# PuuR from Eubacterium: antibody Fv design notes

Target, HTH-type transcriptional regulator PuuR (Eubacterium): MNNNFVLKKLYDLCNINNFSTYRLSQESGVPLTTISSLYKNDSYPSIPTLVKLCSAFNITLSDFFTSAKSPEQITEDDLILLNYYHSLTPAQKKYLFTYISGLISDTDLS

Starting design, VH and VL, each numbered sequentially along its chain: VH: DVQLQESGPSLVKPSQTLSLTCSVTGDSVSSGGWSWIRKFPGNRLEYMGFVSSRGNTLYNPSLKSRISITRDTSKNQYYLDLNSVTTEDTATYYCANDPFQYWGQGTLVTVSA VL: DIVLTQSPATLSVTPGNSVSLSCRASQSVSFFLHWYQQKSHESPRLLIKYASTLESGIPSRFSGSGSGTDFTLSINSVETEDFGMYFCQQDLASPPTFGGGTKLEIK

Here is the predicted structure of the unmutated complex.
Amino acid sequence: MNNNFVLKKLYDLCNINNFSTYRLSQESGVPLTTISSLYKNDSYPSIPTLVKLCSAFNITLSDFFTSAKSPEQITEDDLILLNYYHSLTPAQKKYLFTYISGLISDTDLS
Amino acid sequence: DVQLQESGPSLVKPSQTLSLTCSVTGDSVSSGGWSWIRKFPGNRLEYMGFVSSRGNTLYNPSLKSRISITRDTSKNQYYLDLNSVTTEDTATYYCANDPFQYWGQGTLVTVSA
Amino acid sequence: DIVLTQSPATLSVTPGNSVSLSCRASQSVSFFLHWYQQKSHESPRLLIKYASTLESGIPSRFSGSGSGTDFTLSINSVETEDFGMYFCQQDLASPPTFGGGTKLEIK
Repeated sequence: MNNNFVLKKLYDLCNINNFSTYRLSQESGVPLTTISSLYKNDSYPSIPTLVKLCSAFNITLSDFFTSAKSPEQITEDDLILLNYYHSLTPAQKKYLFTYISGLISDTDLS
Repeated sequence: DVQLQESGPSLVKPSQTLSLTCSVTGDSVSSGGWSWIRKFPGNRLEYMGFVSSRGNTLYNPSLKSRISITRDTSKNQYYLDLNSVTTEDTATYYCANDPFQYWGQGTLVTVSA
Repeated sequence: DIVLTQSPATLSVTPGNSVSLSCRASQSVSFFLHWYQQKSHESPRLLIKYASTLESGIPSRFSGSGSGTDFTLSINSVETEDFGMYFCQQDLASPPTFGGGTKLEIK
């Protein structure tokens, strides 16, 4: 991997997520020959191609270019929880926080 | 825990179709990619092909006129059919996920008259 | 097809010594090269993925390096359970291909 930070990031995502190039191709809809040519030629993908590749990892183009922030990475489960939270009324949110506080203070989370 | 197990005949006559089954436990056949690889006498490994989570197949071009990989999601199995076999198809056949992290134990298939 | 040439074909080593196994690709495979161990009567076992990432559960005496066309599997302080066949495999280009293997045997 030379100075091509896009290909470096794609490689890192494949490694972390245990993706073969075949799985990346299948999940993204990007032809395997296209992926192979990017690495063979050390070239940058087009923006549309990169968007498709990011979708295989369930990240946005913005996420792709953003370094991990200092507090912590937001997982897919975190996003699901936030979506539920935003659906609640103020009273329901209060009960939710009371419930969570009880779980954390007295028992192992599993 | 993903486990794969090959099953099928150990002896096939030339010109017949070699048919193998891979039974998958610990994961769904519909949720990933599933491959067939074979090892010839003399330790040469050959990728044969795979079936994707969407049911699409990709075959080694050397086999594409003879190979078919299918799956049955209700039985959680996937299958290899290799047509018109010759003695050169004698090998140990493995099923494996994609990428090849989990492998079956392998089944030796001998093609002999 | 991308040809992977492994050398040496056979490597004899006294337990406790360290070894390096070579894999050379006929074209660049970038970092999409993986290493497997296969002992007699066993299935291949993934050791190293993406040239240098150690698979979970594999002892830290195994390591991988290289990119492009030249790759090395290193075993620091070989143990008796390490003897067997070692294969490299690429999956950047279709079809995926395997090297011819290196047999690691006791000296």

Structures and effects on this page are both computed: each effect is a modelled interface score, and no experiment has confirmed any of them.

## 1. VL S94R/P95L

Step 1 swapped S94R and P95L in CDR-L3 of VL, and the pair scored below the template, which stayed as it was. VL S94 had made an H-bond to target Y22, a helix residue, and VL P95 only grazed the same tyrosine. The model gave no reliable placement for the new side chains. Arginine is far larger than serine and charged, so crowding beside Y22 may have contributed.

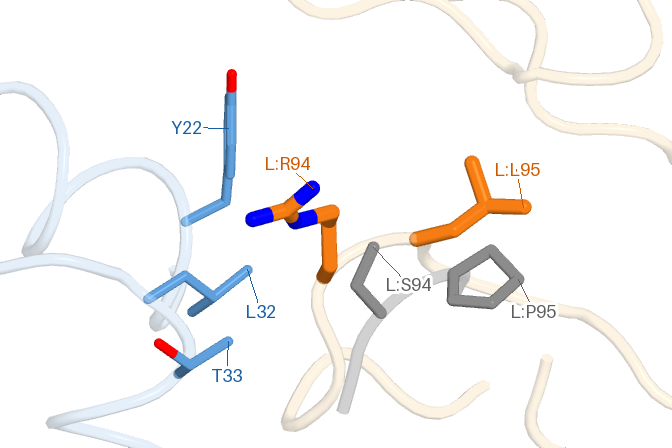
VL S94R/P95L, with the old side chains in gray, the new ones in orange and target residues Y22, L32 and T33 in blue. Each close-up shows one of several predicted models, with close polar atoms joined by dashes; the text counts only contacts that most of the models share.

## 2. VL A93G/P95H

In step 2, VL A93G and P95H went into CDR-L3 together. The result scored above the template and replaced it. VL A93 had brushed target S36 and VL P95 had brushed target Y22; afterwards the backbones of G93 and H95 both H-bonded to Y22, and VL D91 now packed against that ring too. Glycine's lack of a side chain may have let the loop sit closer, though the two swaps were not tested apart.

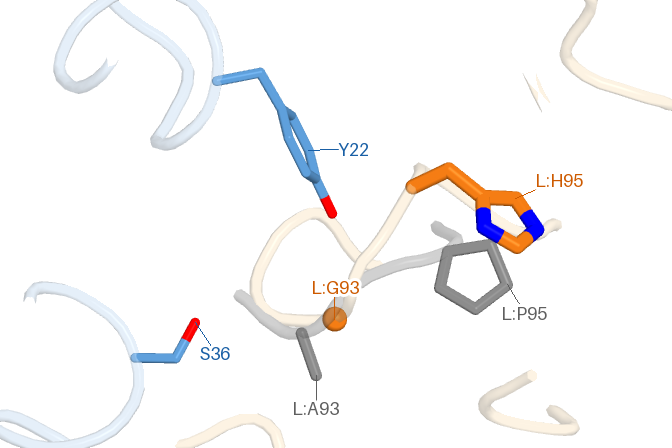
VL A93G/P95H, with target residues Y22 and S36.

## 3. VL S28Y/S30L

Two CDR-L1 serines of VL were changed next, as S28Y and S30L. This scored far below the template, so neither swap was kept. VL S28 had no lasting contact with the target, and VL S30 lightly touched target Y39. The variant's pose was too uncertain to read new contacts from. Two bulky side chains in place of two small ones may have disturbed the fit here.

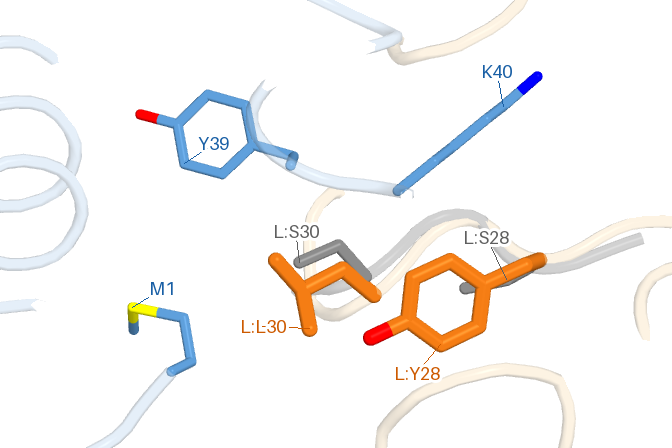
VL S30L and S28Y, with target residues M1, Y39 and K40.

## 4. VL F31Y/D91E

Step 4 combined VL F31Y in CDR-L1 with VL D91E in CDR-L3. It scored above the template and took its place. VL Y31 kept the packing of F31 on target M1 and Y11 and added Y39. VL E91 kept D91's packing on target S20 and Y22, extended it to T21, and used its side chain to H-bond the backbone of T21; its own backbone H-bonded to T21 and Y22. Glutamate has the same charge as aspartate but is longer, which probably helped it reach. The H-bond from VL K49 to target N18 was lost, so the gain was not free, and the pair's effect cannot be divided.

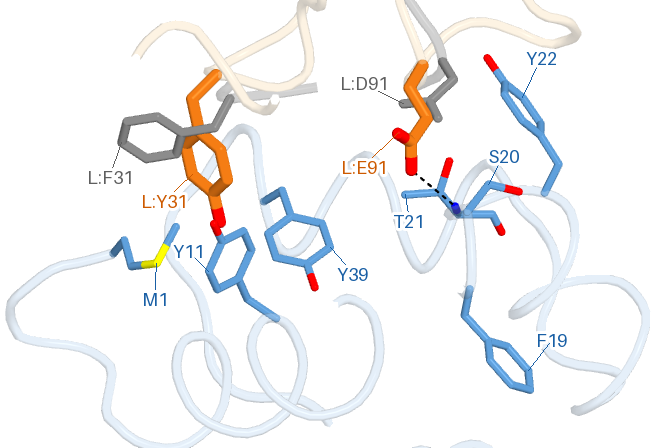
VL D91E and F31Y, with target residues M1, Y11, F19, S20, T21, Y22 and Y39.

## 5. VL L92P/S94T

CDR-L3 was changed again in step 5, with VL L92P and S94T. The variant scored far below the template and was dropped. VL L92 had packed on target S36 and K40 while its backbone H-bonded to target Y22; VL S94 by now only skimmed Y22 and L32. No dependable pose came back for the variant. Proline is more compact than leucine, so lost apolar packing is a plausible cause, but S94T was changed at the same time.

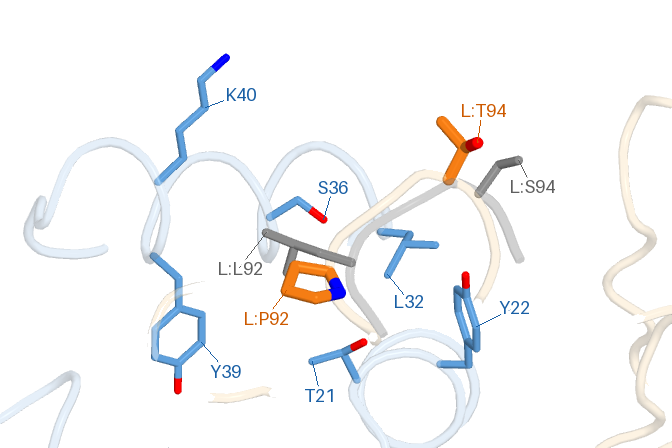
VL L92P/S94T, with target residues T21, Y22, L32, S36, Y39 and K40.

## 6. VH S53A and VL F32Y

Step 6 paired VH S53A in CDR-H2 with VL F32Y in CDR-L1, and scored below the template, which was retained. VH S53 had H-bonded to target E27 through both its side chain and its backbone; A53 merely grazed E27. VL Y32 gained an H-bond to target Y39 but lost the packing of F32 on T21. VH R54 formed a new salt bridge with E27, which did not make up the difference. Alanine lacks serine's hydroxyl, a likely part of the loss, though F32Y may share it.

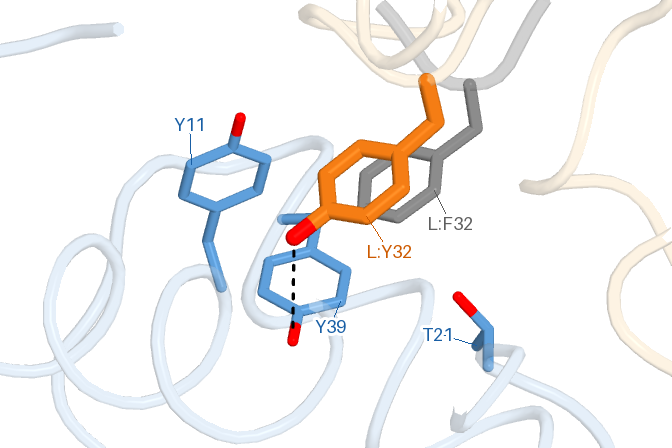
VL F32Y, with target residues Y11, T21 and Y39.

## 7. VH D98H and VL L92G

VH D98H in CDR-H3 and VL L92G in CDR-L3 were swapped together in step 7. They scored far below the template, and it stood unchanged. VH D98 had H-bonded to target S20, a loop residue, and VL L92 had the Y22, S36 and K40 contacts described in step 5. The variant's contacts could not be modelled with confidence. Glycine removes leucine's apolar side chain and histidine removes aspartate's negative charge; either could matter, and this pair does not say which.

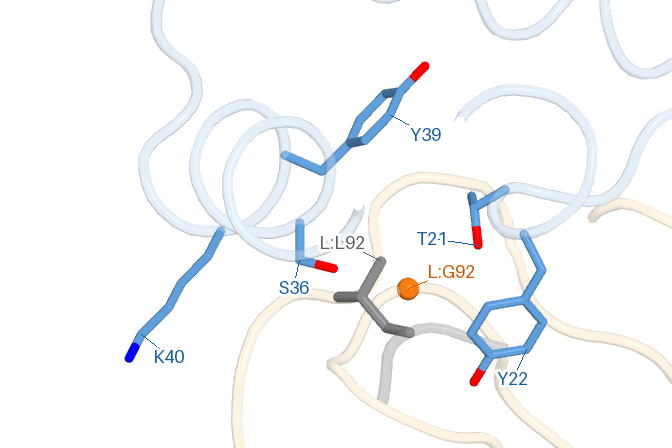
VL L92G, with target residues T21, Y22, S36, Y39 and K40.

## 8. VH D98N

Step 8 made a single swap, VH D98N, and scored far below the template, which was left alone. The aspartate's H-bond to target S20 was again the contact at stake, and the model was unsure where the variant sat. Asparagine is close to aspartate in size and is also polar, so the missing negative charge is the likeliest cause.

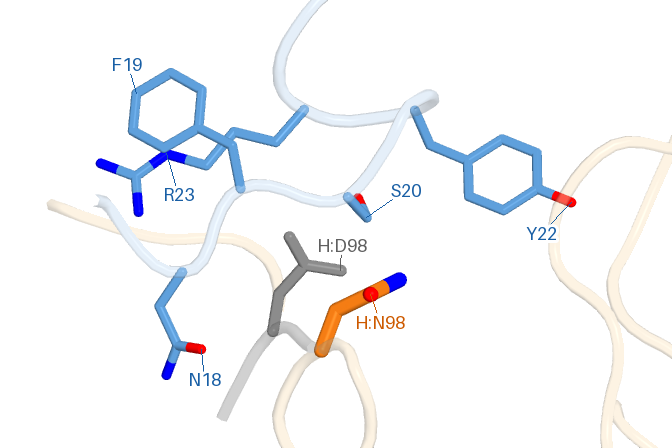
VH D98N, with target residues N18, F19, S20, Y22 and R23.

## 9. VH D98R/P99N

Neighboring CDR-H3 positions changed in step 9, as VH D98R and P99N. The pair scored far below the template and was not carried forward. VH D98 had its H-bond to target S20, and VH P99 packed on target N18. The modelled pose was not trustworthy. Arginine reverses the charge at position 98, in keeping with the loss seen for D98N, while the share due to P99N stays unknown.

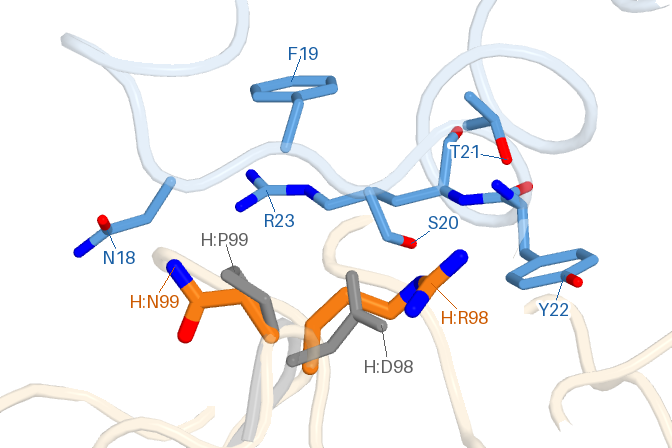
VH D98R/P99N laid onto the earlier design's pose, with target residues N18, F19, S20, T21, Y22 and R23.

## 10. VH P99T

VH P99T was tried alone in step 10. It scored above the template and became the new one. VH P99 had packed on target N18 only; T99 packed on N18, F19 and S20, and the adjacent VH D98 now also packed on target R23. Threonine is small but partly polar, which probably suits a loop that offers both polar and aromatic surface.

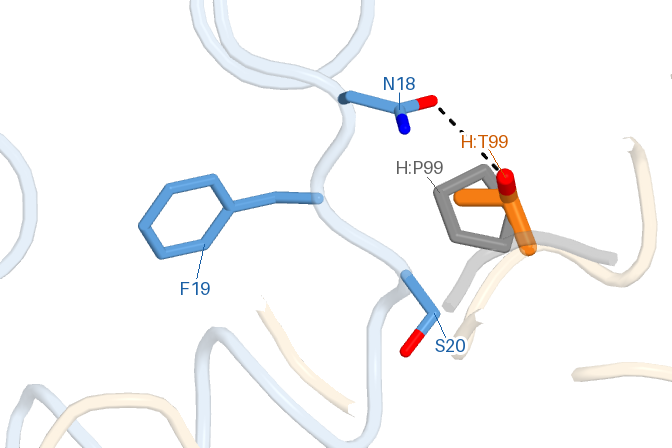
VH P99T, with target residues N18, F19 and S20.

## 11. VH F50R

Step 11 swapped VH F50R in CDR-H2 and scored far below the template, which was kept. VH F50 had packed on target Y22, R23 and Q26, all on one helix; R50 only brushed Y22 and Q26. VH S53 and D98 also lost H-bonds to E27 and to the backbone of S20. New contacts from VH S52, VL K49 and VL Y50 did not compensate. An aromatic ring was traded for a positive charge near target R23, itself positive, which likely explains much of the drop.

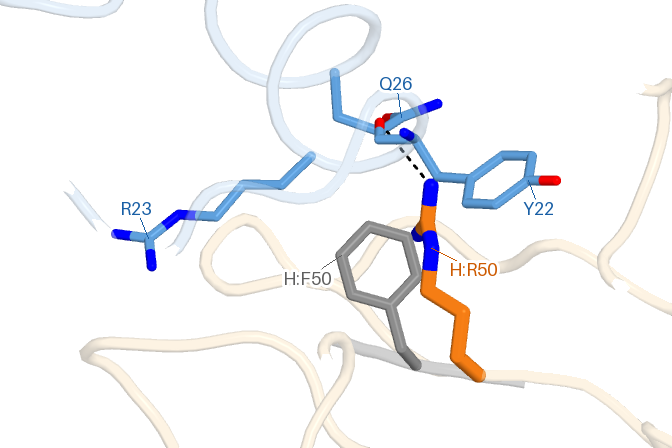
VH F50R, with target residues Y22, R23 and Q26.

## 12. VH F50R and VL S28G

The same VH F50R returned in step 12, this time with VL S28G in CDR-L1. The combination scored far below the template and was set aside. VH R50 kept only a light touch on target Y22, while VL residue 28 grazed target K40 before and after. Since F50R alone had already cost about as much in kind, the lost aromatic packing probably dominated; the effect of S28G cannot be separated.

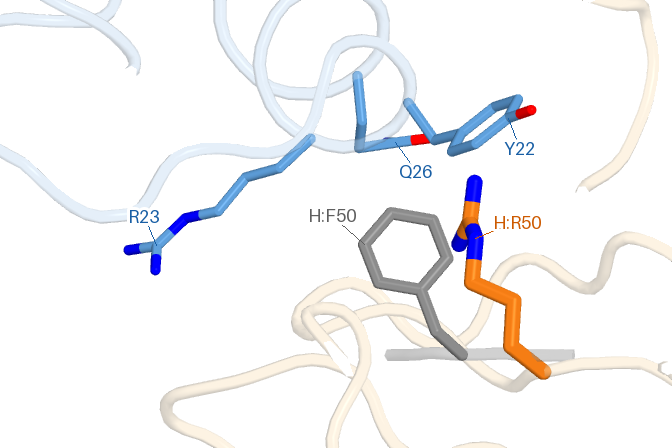
VH F50R, with target residues Y22, R23 and Q26.

## 13. VH G33E and VL G93I

Step 13 joined VH G33E in CDR-H1 to VL G93I in CDR-L3. It scored far below the template, so both were discarded. VH G33 had grazed target R23; E33 came close to target E27, which carries the same negative charge. VL I93 lost the backbone H-bond that G93 made to target Y22. The whole pose shifted, and VH F50 lost its packing on R23 and Q26. Charge repulsion and added bulk are both reasonable suspects, and neither was isolated.

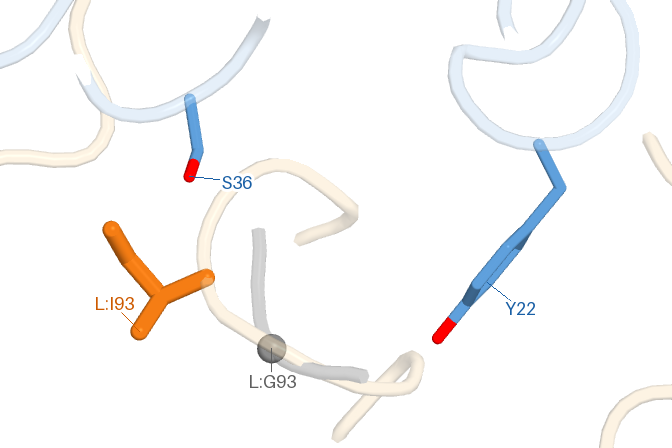
VL G93I, with target residues Y22 and S36.

## 14. VH G32N/R54L

VH G32N in CDR-H1 and R54L in CDR-H2 were swapped in step 14. Together they scored above the template and were carried forward. VH G32 had only touched target R23, whereas N32 H-bonded to it, as a polar side chain can. VH R54 had packed on target E27 and H-bonded to the backbones of E27 and S55; L54 kept only the packing. The backbone H-bond from VH S31 to R23 also went. The contacts do not show why losing R54's H-bonds was tolerated, and the credit cannot be split.

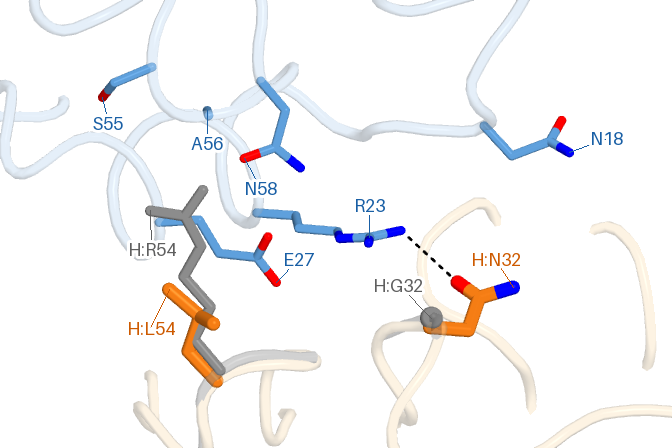
VH R54L and G32N, with target residues N18, R23, E27, S55, A56 and N58.

## 15. VL S30L/F32W

Step 15 placed VL S30L and F32W in CDR-L1 and scored below the template, which remained in place. VL L30 packed on target Y39 and K40, where S30 had barely reached Y39, and W32 held the packing of F32 on T21 and Y39. Backbone H-bonds from VH S31 to R23 and from VL E91 to Y22 appeared as well. These contacts look richer, so they do not explain the lower score.

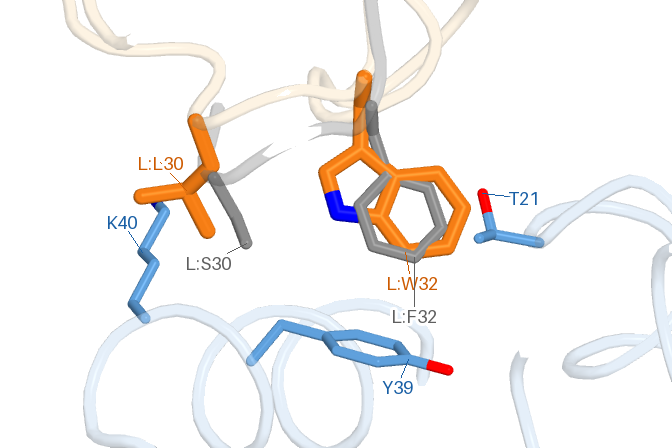
VL F32W and S30L, with target residues T21, Y39 and K40.

## Final design

The best design was the template from step 14, with VH G32N/R54L/P99T and VL F31Y/D91E/A93G/P95H. It scored far above the start, and its interface was predicted with confidence.

Final design, VH and VL: VH: DVQLQESGPSLVKPSQTLSLTCSVTGDSVSSNGWSWIRKFPGNRLEYMGFVSSLGNTLYNPSLKSRISITRDTSKNQYYLDLNSVTTEDTATYYCANDTFQYWGQGTLVTVSA VL: DIVLTQSPATLSVTPGNSVSLSCRASQSVSYFLHWYQQKSHESPRLLIKYASTLESGIPSRFSGSGSGTDFTLSINSVETEDFGMYFCQQELGSHPTFGGGTKLEIK

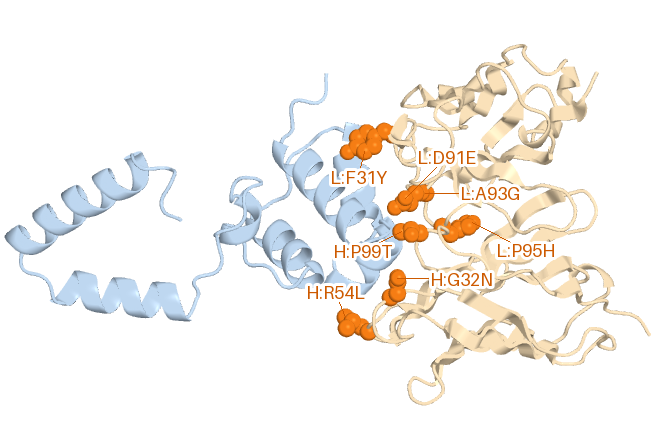
The whole final complex, target pale blue and binder pale orange, with the side chains that differ from the start as orange spheres.

## What this target wants from a binder

The predictions favored a negative charge at VH 98, facing target S20 and R23. Asparagine alone scored far below, and histidine and arginine did so in pairs. They also favored an aromatic side chain at VH 50 against Y22, R23 and Q26, where arginine failed both times. At VH 99, threonine beat proline in a clean single swap, by packing along the N18 to S20 loop.

Other lessons rest on paired swaps and are less certain. In VL, glutamate at 91 suited the T21 and Y22 region, tyrosine at 31 suited Y11, and glycine at 93 left room for a backbone H-bond to Y22. Leucine at VL 92 and phenylalanine at VL 32 outlasted every replacement tried. In VH, serine at 53 appeared useful beside E27, as did asparagine at 32 beside R23.

The predictions advised against positive charge at VH 50 or 98. With more doubt, they also spoke against an acid at VH 33 near E27 and against larger side chains at VL 30, 93 and 94.